# Mutating a minibinder against an HTH marR-type domain-containing protein

The target was an HTH marR-type domain-containing protein.

Target sequence: MTERSTPQSLHDLAVREVLEEVRAFTDAIDRMHSDMKGDMEMNATDLAALRMLIMRESRGEVVSPHDLARHLRITTASTTKMLDRLSRAGHLDRRPHPHDGRSRVVVLTDLSRQAFFRNFGHSLAKMRAVADRYSDGELRVIGRFLEELGRAVSSDEPAASSTRRKD

Starting binder: MVFSSSSSSRRRRRLFELMMDRMEYYERVAMRVIRRIDRLIDELGDDLSEEEKRRLKKEYRSIVIYKLIKLLWGAMLDYFIELEGED

Predicted structure:
Amino acid sequence: MTERSTPQSLHDLAVREVLEEVRAFTDAIDRMHSDMKGDMEMNATDLAALRMLIMRESRGEVVSPHDLARHLRITTASTTKMLDRLSRAGHLDRRPHPHDGRSRVVVLTDLSRQAFFRNFGHSLAKMRAVADRYSDGELRVIGRFLEELGRAVSSDEPAASSTRRKD
Amino acid sequence: MVFSSSSSSRRRRRLFELMMDRMEYYERVAMRVIRRIDRLIDELGDDLSEEEKRRLKKEYRSIVIYKLIKLLWGAMLDYFIELEGED
């Protein structure tokens, strides 16, 4: 009977496989963030404007084109071009101010609100579907493992510092 | 058995507003950092052409925006987790 067939050898293989999947998961998450960053970078000003509008709308606040220009630190001309582009794309409207009909406010369309959160909601649905294939007990073990692993790699425990003697 | 959906709706609204406040905070910090780095490149880059300054600013903005994306994702995920905990 070879050492490769022992229970310890099989355990070592299982540990290696789990750690390889941790690396693969980390890479997948980094790729997801990189793709989201790429989308923002290509339309960073547009995305910042839409996020500002979402935040202000959630607070019941109105936003003028001047507010956008100031927040984004762009010129009035650049603001007008951005608003025209986003309006033509169906992301926003310009409307008379509710209490001052001479001034304009910028409001999001339902399409824009949906698009902003759609990719996040889609990703969550996929992750939920994966988790739903596991039992409660399996999820409890998986959750504990991930929590302990995360704690271990984030620790300042001297185990890594105690190797300073190797210098 | 009719749940108090108005109570759940108020909790969901509070959680959403907390998420948006965190996201706004992270964005403000990121934008302040970007402006500081831009200023430093302009002030300390005497040997750099205007094209080189623009390139460096773009590179540093890319790093800061990447960090911002991770924080925004975390805020959104926290919101989802809290909603599941209510149910």

All structures and effects on binding below are a model's predictions, plausible but never measured.

## L72G

Replacing L72 in the binder's second helix with glycine raised predicted affinity. Neither residue made steady contact with the target, but the binder's nearby L68 now packed against target L47. Removing the leucine may have let the helix settle closer. This variant became the running best.

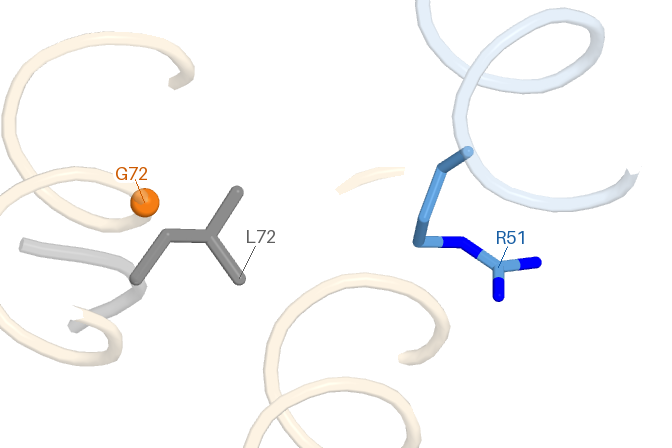
L72G near target R51, with the old side chain in gray, the new residue in orange and the target in blue. In every panel, a dashed line is a polar contact in that particular model; only those that persist from model to model count as bonds in the text.

## M76I+L77M

The pair M76I+L77M weakened predicted binding and was dropped. In the running best, binder M76 lay against target F116 and F120, and binder L77 also touched F120. The variant could not be placed reliably on the target. Branched isoleucine may fit those rings less well than flexible methionine, but either mutation could be responsible.

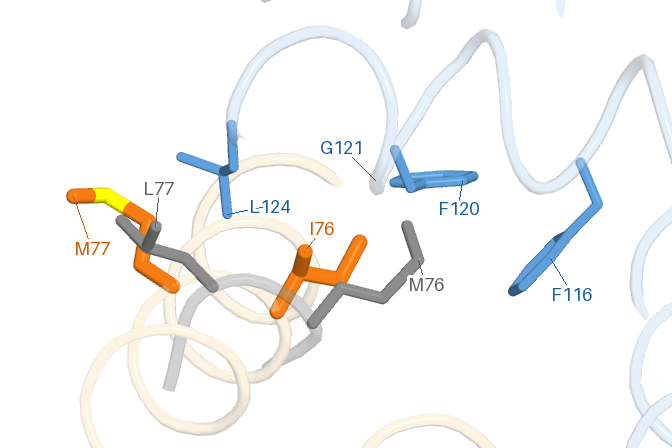
M76I+L77M with target F116, F120, G121 and L124.

## I65V

With I65V, predicted affinity rose sharply. The isoleucine, in the second helix, had packed against target K37 and N43. Valine kept both contacts and added A44. It is shorter by one carbon, which suggests that a compact side chain nestles more closely here. I65V joined L72G in the running best.

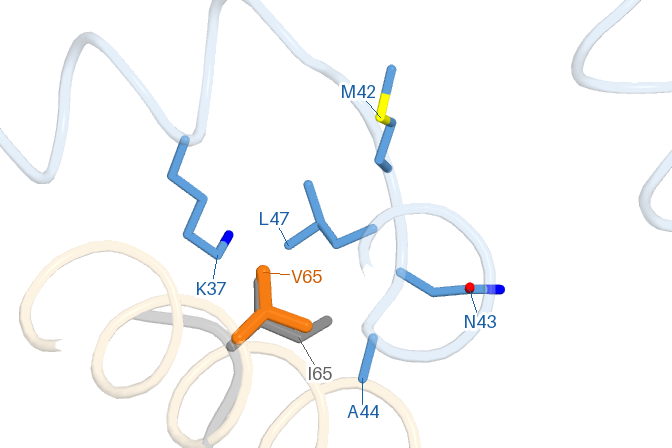
I65V among target K37, M42, N43, A44 and L47.

## E17W

E17W was predicted to be very damaging and was not kept. In the binder's first helix, E17 had touched target M55 and formed a salt bridge with R59. Tryptophan traded these for packing and a hydrogen bond with target S58. Contacts shifted elsewhere too, with binder E24 leaving target R51 and binder V65 leaving target K37, so the large ring may have displaced the binder.

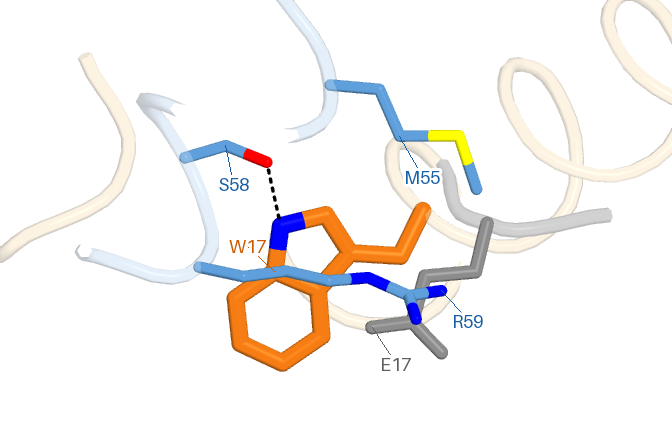
E17W beside target M55, S58 and R59.

## E27D

Shortening E27 to aspartate left predicted binding about the same. This first-helix position kept its salt bridge with target R51 and its contact with A48, though it no longer packed against the arginine. The retained negative charge apparently sufficed. The running best kept E27.

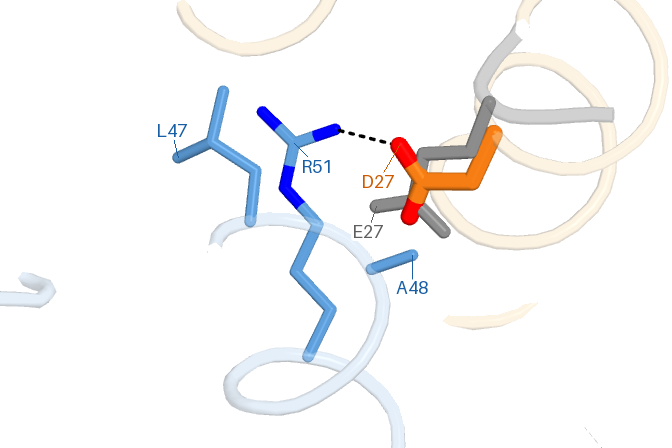
E27D with target L47, A48 and R51.

## E24R

Predicted affinity fell steeply with E24R. The binder's glutamate had rested against target R51, and the variant had no dependable binding pose. Putting a positive charge beside that arginine plausibly caused repulsion, so E24 stayed.

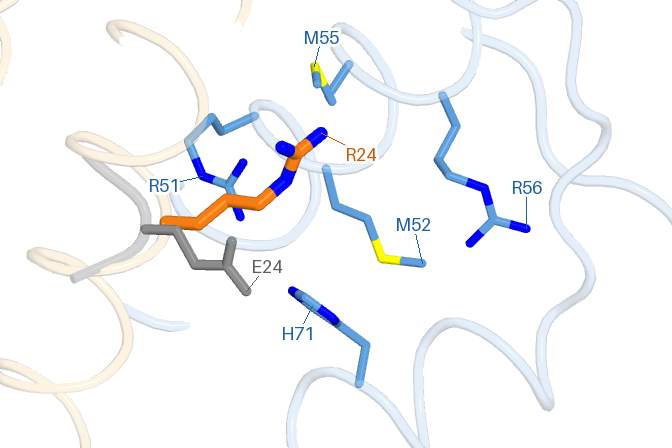
E24R overlaid on the earlier design's pose, near target R51, M55, R56 and H71.

## W73F+M76Y

Together, W73F+M76Y were predicted to destabilize the complex severely, and both were discarded. Binder W73 had sat among target M32, H33, M36, F120 and M127, all of which phenylalanine still reached. Binder Y76 left target F116 and lay against F117, F120, G121 and L124, while binder F80 lost target F120. The smaller ring at 73 may have filled its hydrophobic pocket less completely, although this variant could not separate the two mutations.

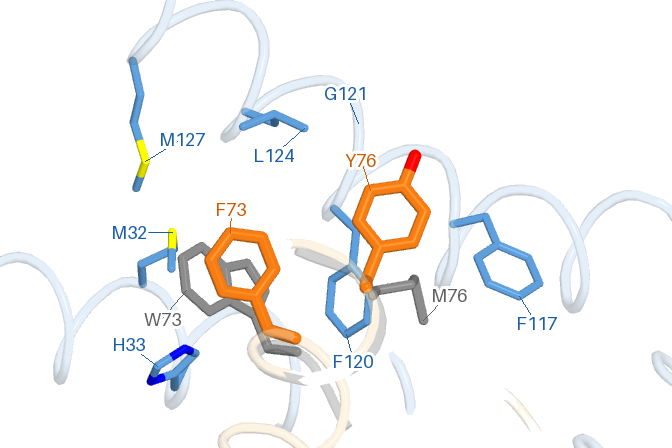
W73F+M76Y with target residues including M32, H33, F117, F120 and M127.

## E27W

E27W was expected to hurt badly and was set aside. Where the binder's glutamate had paired with target R51, tryptophan offered bulk and no charge, and no convincing pose emerged. Since aspartate had been tolerated, the likely problem was the lost salt bridge, crowding or both.

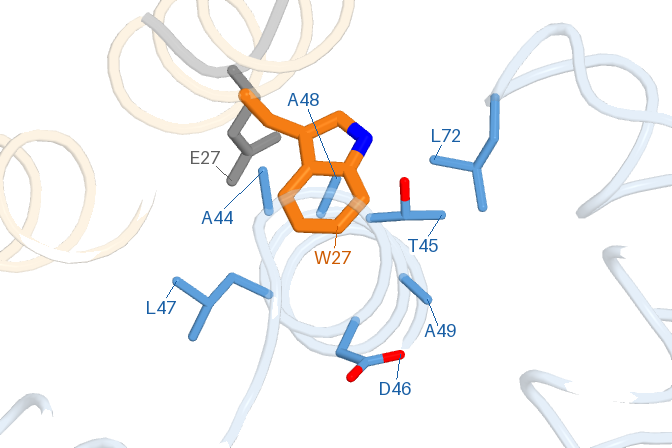
E27W superimposed on the earlier design's pose, with target A44 through A49 and L72.

## D21E+R61D

Predicted binding was stronger with D21E+R61D. Binder position 21 had no steady target contact before or after. R61 had none either, but D61 packed against target N43 and hydrogen-bonded to the backbone of A44. That residue begins a target helix, where exposed backbone NH groups suit an aspartate. Binder M31, R35 and V65 also gained contacts with target T45, R73 and L47, respectively. The contacts point toward R61D, though neither mutation was tried alone. Both entered the running best.

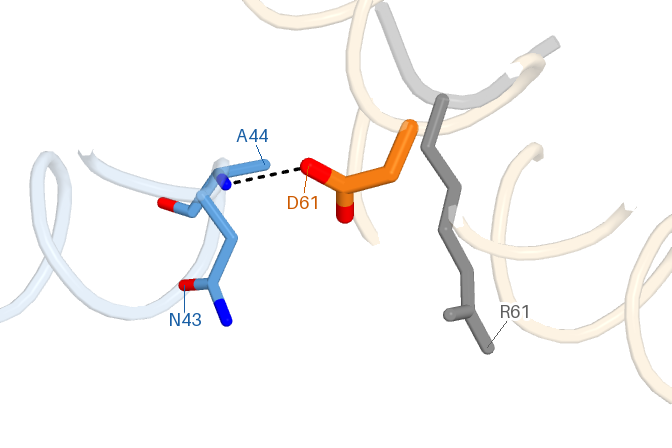
R61D beside target N43 and A44.

## K70L

K70L made predicted binding much weaker, so the lysine stayed. Both side chains packed against target H33 from the second helix, leaving no obvious local explanation. Farther away, binder E17 lost its salt bridge with target R59, and binder R35 lost its hydrogen bond to the backbone of target R73, perhaps reflecting a shift of the whole binder.

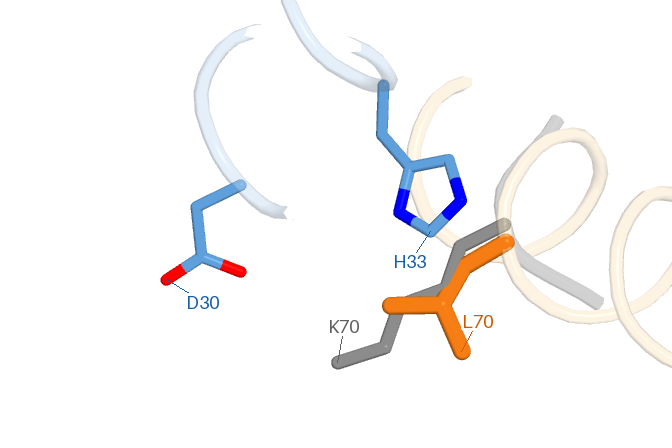
K70L with target D30 and H33.

## R28Q

R28Q was predicted to be tolerated, with no clear gain, and was not adopted. Neither residue at this first-helix position steadily touched the target. Binder M20 lost contact with target F116, as did binder I69 with target M40, at no apparent cost.

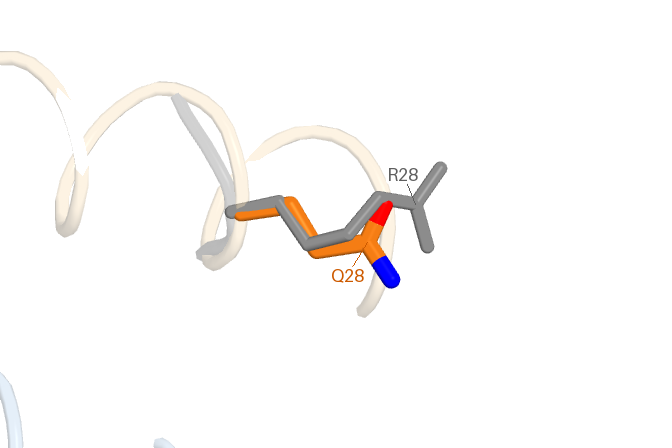
R28Q, with no target residue close enough to be drawn.

## M76Y+F80Y

Predicted affinity held about level with M76Y+F80Y. Binder Y76 again left target F116 to lie across F117, F120, G121 and L124. Binder Y80 kept target L124, lost F120 and formed a hydrogen bond with R128. Losses elsewhere, including the salt bridge from binder E17 to target R59, may have offset the gains. The running best was unchanged.

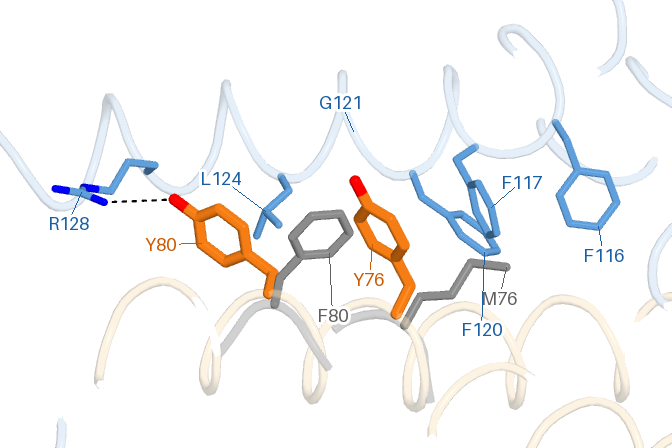
M76Y+F80Y with target F116, F117, F120, G121, L124 and R128.

## F80Y

On its own, F80Y made little difference to predicted binding and was not carried forward. Tyrosine packed against target F120 and L124 just as phenylalanine had, this time without a hydrogen bond to R128. Either aromatic ring seemed to serve this hydrophobic patch.

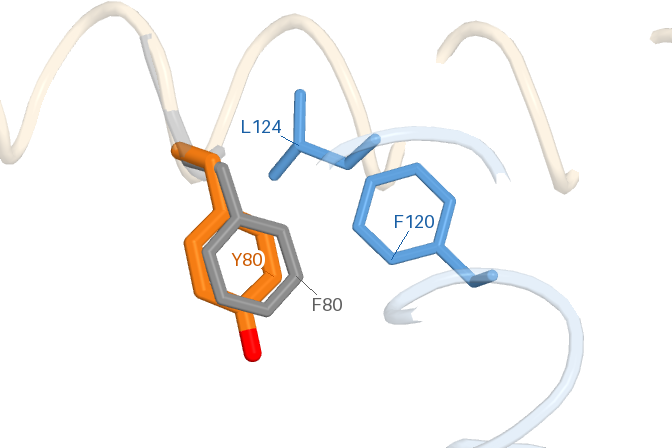
F80Y against target F120 and L124.

## S62D

S62D was expected neither to help nor to hurt. In the second helix, serine's hydrogen bond with target K37 became a salt bridge with added packing. The cost of pulling water away from the charges may have cancelled the benefit of pairing them. The running best retained S62.

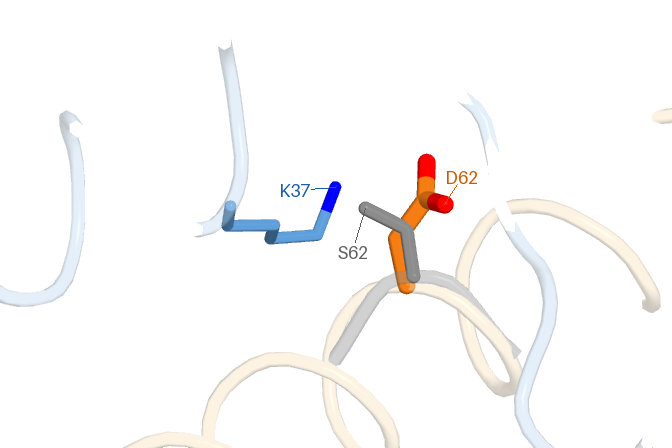
S62D next to target K37.

## M76Y

M76Y alone was predicted to be roughly neutral and was not kept. Tyrosine retained target F120, exchanged F116 for F117, G121 and L124, and hydrogen-bonded to the G121 backbone. Other contacts disappeared, including that of binder W73 with target M36. This result makes W73F the likelier cause of the steep predicted loss with W73F+M76Y, although that pair was tried before D21E+R61D was added.

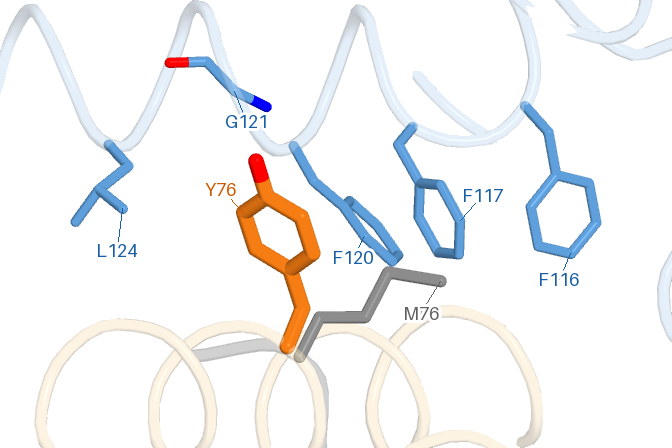
M76Y with target F116, F117, F120, G121 and L124.

## The final design

The best design overall carried D21E+R61D+I65V+L72G. Its interface was modelled with confidence, and its predicted binding was far stronger than that of the starting binder.

Final binder: MVFSSSSSSRRRRRLFELMMERMEYYERVAMRVIRRIDRLIDELGDDLSEEEKRRLKKEYDSIVVYKLIKLGWGAMLDYFIELEGED

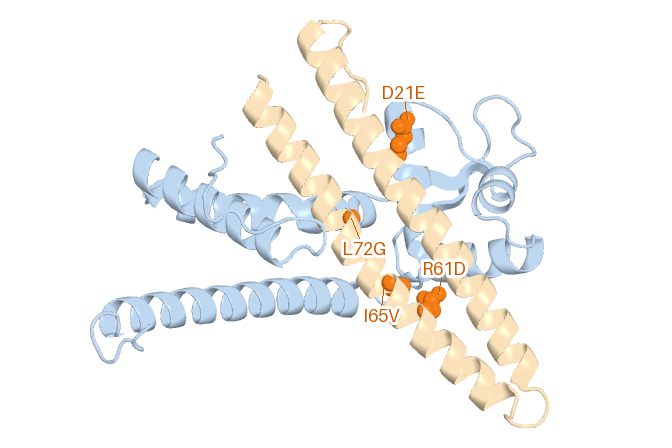
The final complex, with the target in pale blue, the binder in pale orange and the side chains that differ from the start as orange spheres.

## What this target wants from a binder

The predictions favor a largely hydrophobic face on the binder's second helix. There, I69 and W73 covered the region around target H33 and M36, while binder M76 and F80 covered target F116, F120 and L124. Tryptophan appears preferable at 73, whereas 76 and 80 both accept tyrosine. Smaller residues are favored at two positions: valine over isoleucine at 65, and glycine over leucine at 72.

Around that face, the predictions favor acidic side chains: binder E17 opposite target R59, and binder E24 plus either acid at 27 beside target R51. Aspartate at 61, which arrived together with D21E, appears to suit the backbone of target A44. Serine or aspartate at 62 can engage target K37.

The changes to avoid are tryptophan at 17 or 27, arginine at 24, leucine at 70, and the pairs M76I+L77M and W73F+M76Y. An extra hydrogen bond or salt bridge did not reliably raise predicted affinity, so each new contact is best weighed against what the rest of the interface gives up.